# Editing a minibinder against bacterial 2-amino-4-hydroxy-6-hydroxymethyldihydropteridine pyrophosphokinase

Target sequence: MTESPDPAGRRPGEETVTLGLGSNLGDRLASLRRGWAAVGALDGVRPLDCSGIWETAYVGPGGAQPPYLNACARIATVLAPRALLTALQRIERDCGRPPATHLRPRILDLDILLFGDRLVREPDLVIPHPRLRERAFVLEPLAELDPGLILPDSGLTVGAVRAIIRAAGGPPVRPLPGGTLAWDGNDG

Starting binder sequence: MSELAKFVIFFIKLLKDTGISFKKINPEYRSEIISFLKKQIKTKKFDEVKKKLTPEELELLLKILEKQ

Computed backbone of the complex, before any changes:
């Protein structure tokens, strides 16, 4: 049973934000861990909880794509959605860039999945994330955190949406044994 | 097209393409999903959904709504 964020722990002006984290190139676990650490270090952000890490058991639909590692996490933040997006994009560039950045693909994805109960539709910023409901690799870790979480646009719980995706029998998504976003810096 | 209409279309096409019965969905969530679908068919956006579904897919949607 995953723990929900404790509403009593919120501070004035904070909203709970649900993030998706993903990596499919390079040292995927290290990238996720660095990314999560960088998110937690942002001014105006307070880490709340995170799921375990999940791996696609299978190269994605349509062929031989590298497998992803994925997790979901929650933060409390006083940042507005656009300000948070900008900060996350900077982390993606800093953590996922090789020395010759224009020649290498990004190896860290940070997505805003949910931002409190907000419905946001702006250029390059849509909340709830538009493909959240279709992605087992988001829904499995998200349901691990809180299967009762209500998606504010549909009124469906995360559990209901995961049930739909599981019934479809898409590519399996499995927990990574021993995989956690929290690490003690031993790789460092 | 609204994201909810897209999701209804996605869901019905997914069931049709895979051949999986709605009864295979975890029974804990079936009533919730049916309630959601019923709400969507009552909106003006249902015309968008109907345009994107084949007759077979629309029949599948209506059968799901009748089984409860």
């Amino acid at each position: 049973m995953t723990e929900s964020p404790d509403p009593a722990g919120r501070r004035p002006g904070e909203e709970t934000v649900t993030l998706g984290l993903g990596s499919n190139l390079g040292d995927r676990l290290a990238s996720l861990r660095r990314g999560w650490a960088a998110v937690g270090a942002l001014d105006g952000v307070r880490p709340l909880d995170c799921s375990g890490i999940w791996e696609t058991a299978y190269v994605g639909p349509g062929g031989a794509q590298p497998p992803y590692l994925n997790a979901c996490a929650r933060i409390a933040t006083v940042l507005a959605p656009r300000a948070l997006l900008t900060a996350l994009q900077r982390i993606e560039r800093d953590c996922g860039r090789p020395p010759a950045t224009h020649l290498r693909p990004r190896i860290l994805d940070l997505d805003i999945l949910l931002f409190g109960d907000r419905l946001v539709r702006e250029p390059d910023l849509v909340i709830p994330h538009p493909r959240l409901r279709e992605r087992a690799f988001v829904l499995e870790p998200l349901a691990e955190l809180d299967p009762g979480l209500i998606l504010p646009d549909s009124g469906l719980t995360v559990g209901a949406v995961r049930a739909i995706i599981r019934a479809a029998g898409g590519p399996p998504v499995r927990p990574l044994p021993g995989g956690t976003l929290a690490w003690d810096g031993n790789d460092g | 097209m609204s994201e909810l209409a897209k999701f209804v279309i996605f869901f019905i096409k997914l069931l049709k393409d895979t051949g999986i019965s709605f009864k295979k969905i975890n029974p804990e969530y079936r009533s919730e999903i049916i309630s959601f679908l019923k709400k969507q068919i009552k909106t003006k956006k249902f015309d968008e959904v109907k345009k994107k579904l084949t007759p077979e897919e629309l029949e599948l949607l209506l059968k799901i709504l009748e089984k409860q």

All structures and changes in binding described here were predicted by a computational model, not measured.

## Step 1: E3->K

In the starting design, the initial parent, E3 on the first helix formed a salt bridge with target R121. Replacing it with lysine was predicted to be damaging. K3 only brushed target V126, P130 and R133, and binder F10 and I25 lost contact with target E134 and A163, respectively. Reversing the charge probably sacrificed a useful attraction to the arginine. The parent was kept.

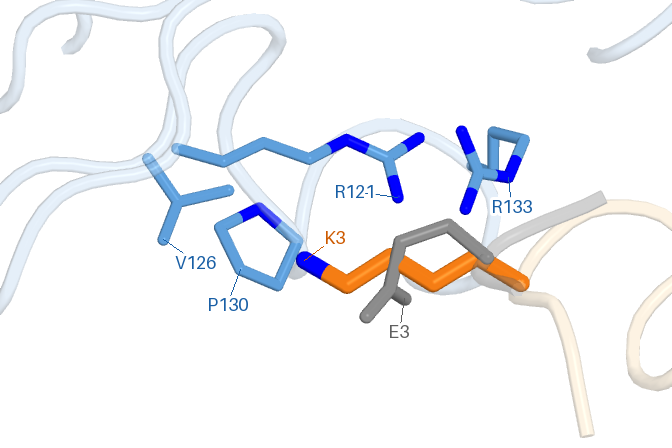
E3->K with target R121, V126, P130 and R133, showing the old side chain in gray, the new one in orange and target residues in blue. Each close-up shows one of several predicted models, with close polar atoms joined by dashes; the text goes by what most predictions agree on, which may be fewer bonds.

## Step 2: F7->Y/E32->Q

Binder F7 lay against target R133 and I164. E32, on the second helix, touched target L156, T157 and A160 and made hydrogen bonds to T157, including its backbone. The pair was predicted to be damaging and was dropped. Y7 added contact with L156, while Q32 kept the hydrogen bonds but lost the packing. Either a hydroxyl in greasy surroundings or the looser fit of the neutral amide could have been responsible.

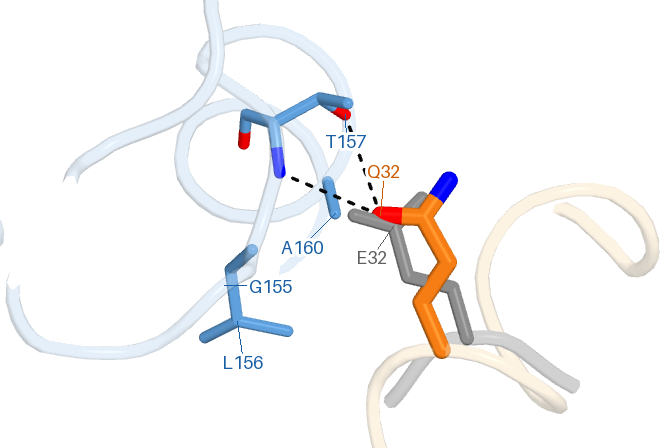
E32->Q with target G155, L156, T157 and A160.

## Step 3: E3->R/L14->Y

Binder E3 paired with target R121, and L14, further along the first helix, rested on target A168. The prediction for these edits was severely damaging, and the parent stayed. The model could not place the variant reliably, so its contacts were unknown. Repulsion between arginines and crowding by the tyrosine ring were both plausible causes.

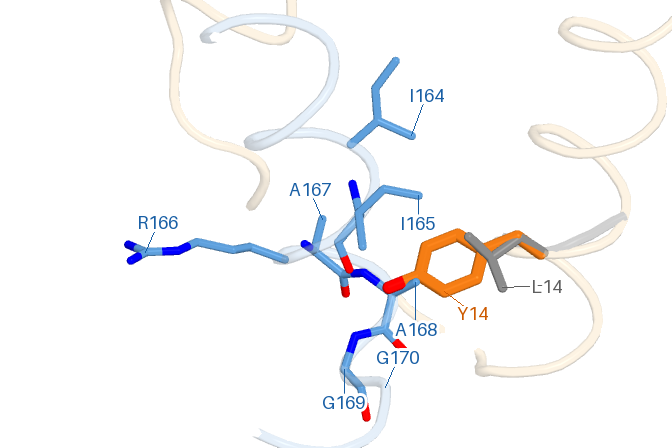
L14->Y with target I164 through G170, the variant laid onto the parent's pose.

## Step 4: F11->L

Binder F11, in the first helix, packed against target I164. Leucine here was predicted to be advantageous, and the variant became the parent. L11 touched the same isoleucine, so the contacts alone did not explain the gain. A smaller, flexible hydrophobic side chain may have fitted between the helices more comfortably than a rigid ring.

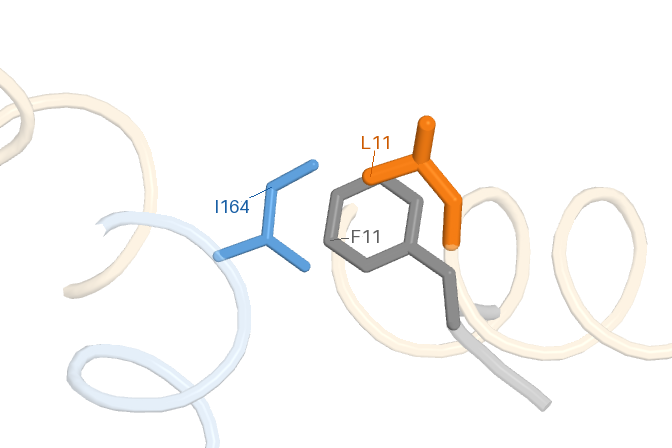
F11->L with target I164.

## Step 5: E3->M/L4->Y

In this parent, binder E3 lay against target P130 and near the like charge of target E134, while L4 touched target S154. Changing both was predicted to be highly damaging, and neither edit was kept. M3 met target D153, and Y4 reached both D153 and S154. These contacts offered no clear explanation, although losing the acid or adding bulk beside a polar loop may have contributed.

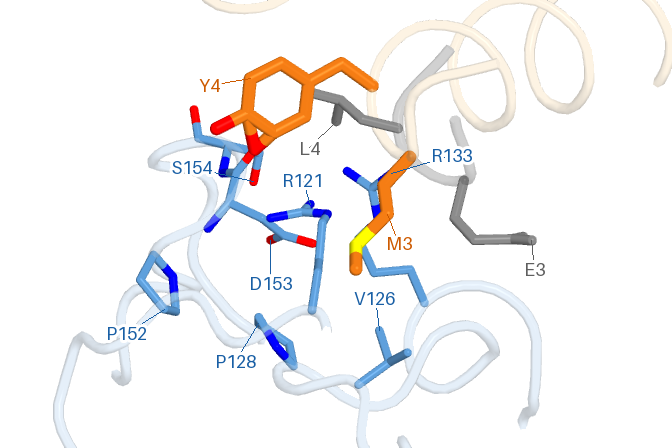
E3->M/L4->Y with target R121, R133, D153, S154 and nearby residues.

## Step 6: L14->A/F36->Y

Binder L14 contacted target A168, and F36, on the second helix, lay against target S154 and L156. The model rated this combination as damaging, leaving the parent in place. Both new residues kept the same partners. Alanine may have buried too little surface, or the tyrosine hydroxyl may have suited L156 poorly, but the effects could not be separated.

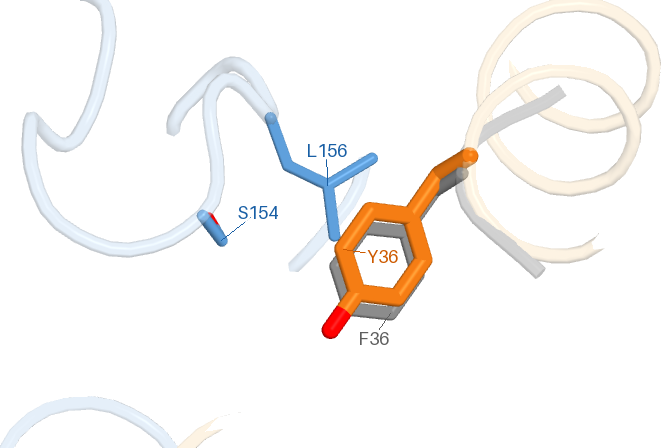
F36->Y with target S154 and L156.

## Step 7: L14->F

Binder L14, resting on target A168, was next changed alone. Phenylalanine was predicted to be severely damaging and was discarded. No dependable binding geometry emerged. Since the edit preserved hydrophobic character, the size or flat shape of the ring was the likelier difficulty.

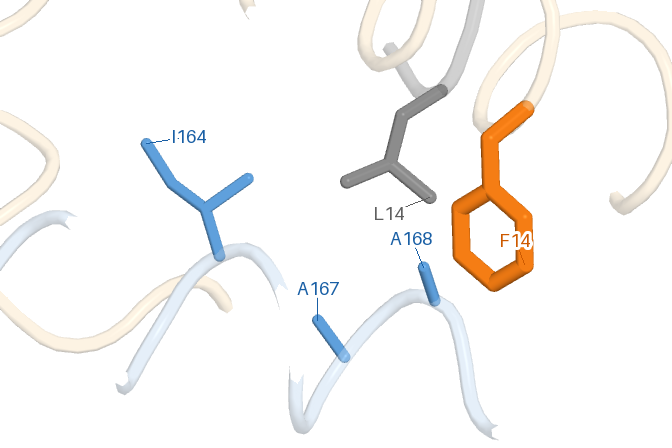
L14->F with target I164, A167 and A168, the variant laid onto the parent's pose.

## Step 8: L11->V/F36->Y

Binder L11 touched target I164, and F36 touched target S154 and L156. A strongly damaging effect was predicted, so the parent remained. The variant's position on the target was too uncertain to assign contacts. Valine is shorter than leucine and less favorable in helices, which may have mattered, but the accompanying tyrosine could also have contributed.

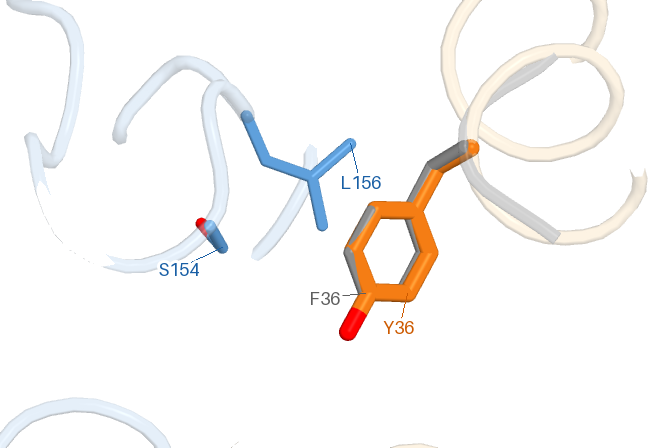
F36->Y with target S154 and L156.

## Step 9: N26->E

Binder N26, in the loop before the second helix, had no consistent contact with the target. Glutamate proved advantageous in the prediction and was carried forward. E26 grazed target A163 and R166. Nearby, binder K24 gained contact with target A167, while I25 lost A163 and A167. A negative charge near R166 probably helped, even without close pairing in this model.

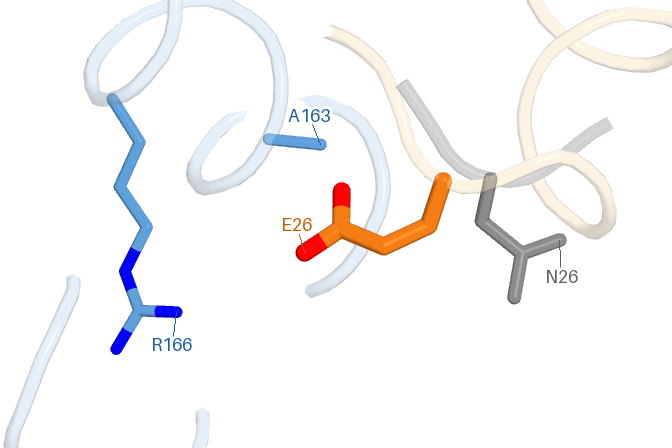
N26->E with target A163 and R166.

## Step 10: L4->K/I12->M

In the first helix, binder L4 touched target S154, whereas I12 made no lasting target contact. Together the edits were predicted to be advantageous, and both entered the parent.

K4 still touched S154, and M12 remained off the interface. Binder E3 regained its salt bridge with target R121, met target D153 and moved away from the like charge of target E134. Meanwhile, binder K6 approached the like-charged R121, and F10 lost target I164 and I165. The helix may have settled into a better electrostatic arrangement, with lysine suiting the polar loop, though neither edit could be credited alone.

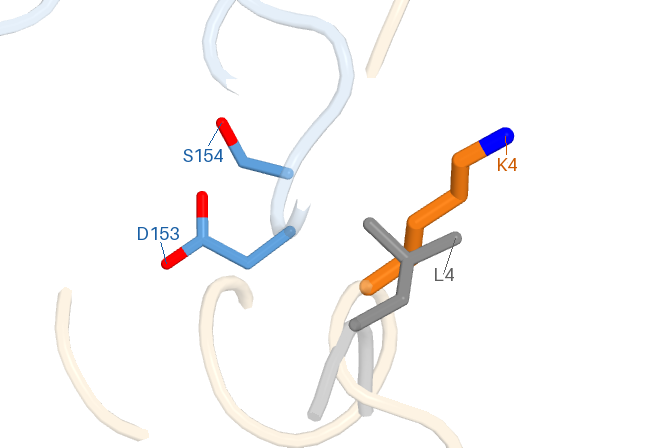
L4->K with target D153 and S154, the old binder laid onto the new pose.

## Step 11: L14->F

Binder L14 still lay against target A168 when phenylalanine was tried in the updated parent. The edit was predicted to be damaging, though less so than in step 7, and was not kept. This time F14 could be placed, touching target I164, I165 and A168. Broader contact did not mean better fit, perhaps because the ring was awkward to accommodate against the target helix.

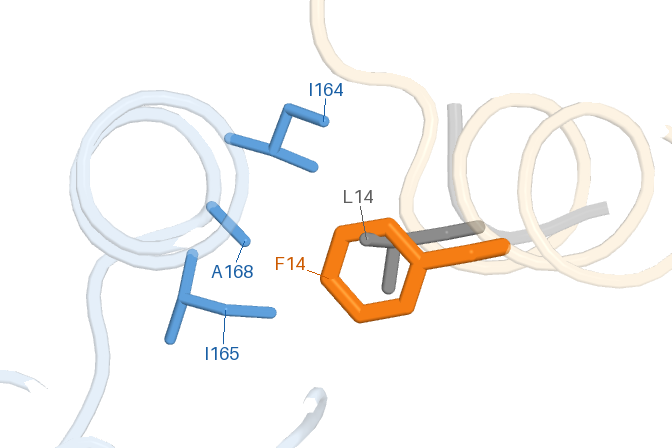
L14->F with target I164, I165 and A168.

## Step 12: F10->W/T43->S

Binder F10, on the first helix, lay against target R133 and E134, while T43 sat in a loop without steady target contact. The pair was predicted to be tolerated, with essentially no change, and the parent was retained. W10 extended to target I164 and I165, and S43 stayed out of contact. There appeared to be room for a larger ring, but no evident reward.

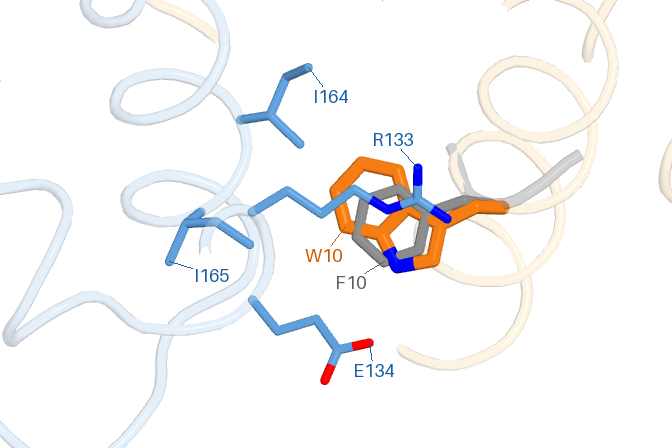
F10->W with target R133, E134, I164 and I165.

## Step 13: I20->V/E26->V

Binder loop residue I20 covered target A167 and A168. E26 now touched target A163 and formed a salt bridge with R166. Valine at both positions was predicted to be damaging and was rejected. V20 reached only A167, V26 had no stable partner, and binder I25 lost A163. Shorter reach and the missing charge pair were both likely costs.

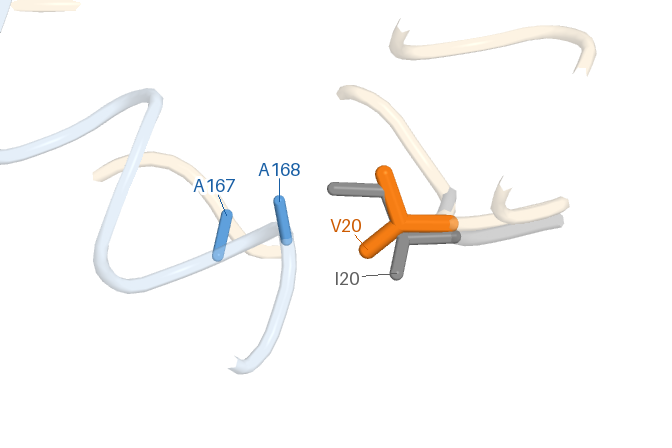
I20->V with target A167 and A168.

## Step 14: E32->D

Binder E32 packed against target L156 and T157 and made hydrogen bonds to T157, including its backbone. Shortening it to aspartate was damaging in the model, so the parent stood. D32 lost the hydrogen bonds and scarcely reached L156. Because the charge was unchanged, the extra methylene of glutamate was probably needed to deliver the carboxylate to T157.

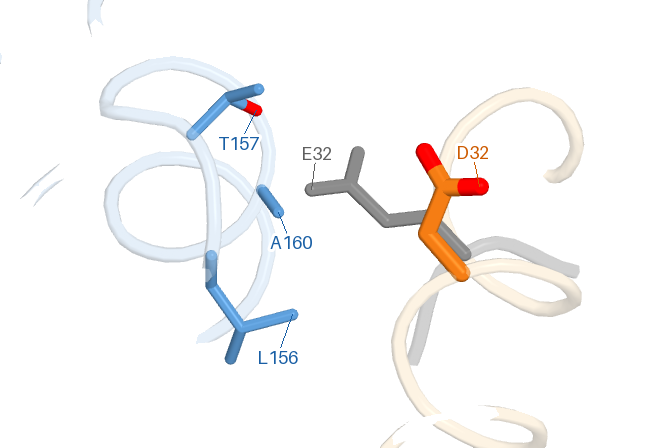
E32->D with target L156, T157 and A160.

## Step 15: L11->I

Binder L11 rested on target I164. Its isomer, isoleucine, was predicted to be damaging and was not adopted. I11 kept that contact, but its neighbors shifted: binder F7 lost target S154, F36 gained it, and F10 exchanged target R133 for I165. Branching next to the backbone, a feature shared with the valine of step 8, may have disturbed the packing.

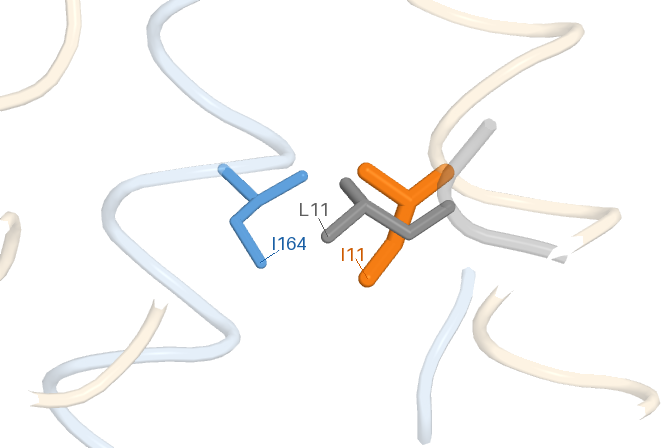
L11->I with target I164.

## Step 16: K39->R

Binder K39, on the second helix, had no persistent target partner. Arginine was predicted to be tolerated but neutral, and lysine was kept. R39 also stayed clear of the target, as might be expected for an exchange of similar charges away from the interface.

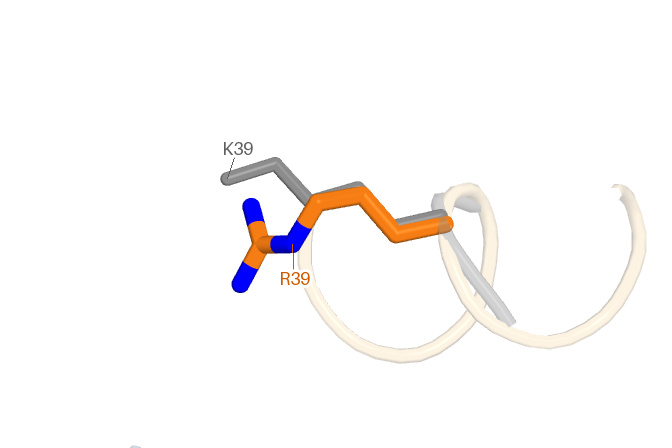
K39->R, with no target residue close enough to be drawn.

## Step 17: E3->K/F7->M

Binder E3 formed its salt bridge with target R121 and touched D153. F7 nestled among target R133, S154, L156, V161 and I164. This pair was predicted to be severely damaging, and the parent was unchanged. K3 placed a positive charge beside R121, while M7 lost V161 and I164. The charge reversal had been unfavorable alone in step 1, and losing the ring's hydrophobic contacts may have compounded it.

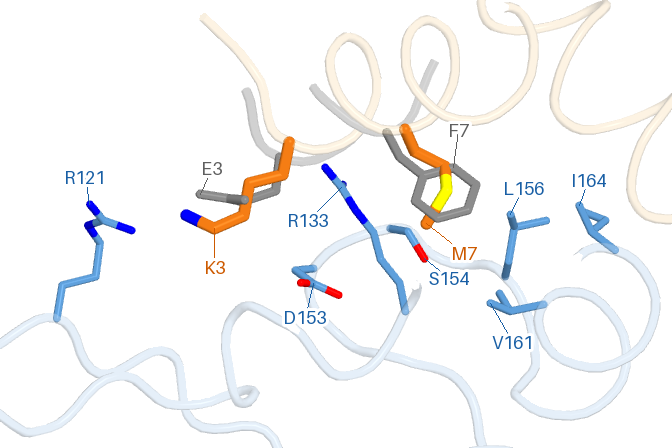
E3->K/F7->M with target R121, R133, D153, S154, L156, V161 and I164.

## The final design

The best design was the parent from step 10, carrying L4->K/F11->L/I12->M/N26->E. Its predicted binding was far better than that of the starting design, and its interface was modelled with confidence.

Final binder sequence: MSEKAKFVIFLMKLLKDTGISFKKIEPEYRSEIISFLKKQIKTKKFDEVKKKLTPEELELLLKILEKQ

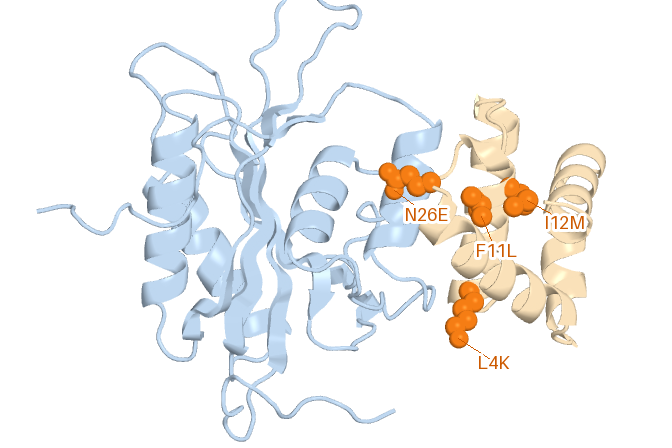
The whole final complex, with the target in pale blue, the binder in pale orange and side chains that differ from the start as orange spheres.

## What the target wants from a binder

The predictions favored closely fitted hydrophobic residues around target I164, where binder F7, L11, I25 and I33 converged. Leucine was the best residue tried at binder positions 11 and 14, and phenylalanine remained the choice at 7, although its replacements came only in pairs. Binder I20 covered target A167 and A168, Y29 lay over G159, A160 and A163, and F36 met L156. Binder I25, Y29 and I33 were never edited, so their importance was inferred from contacts alone.

Around this patch, the predictions favored glutamates at binder position 3 for target R121, at 26 for R166 and at 32 for hydrogen bonding to T157. Lysine at 4 was favored together with methionine at 12, and position 10 appeared to accept either phenylalanine or tryptophan.

The changes to avoid, on these predictions, were a positive charge at binder position 3, an aromatic ring at 14, a ring or branching next to the backbone at 11, and a shorter acid at 32. Throughout, the model appeared to reward suitable shape, reach and charge more than additional contact.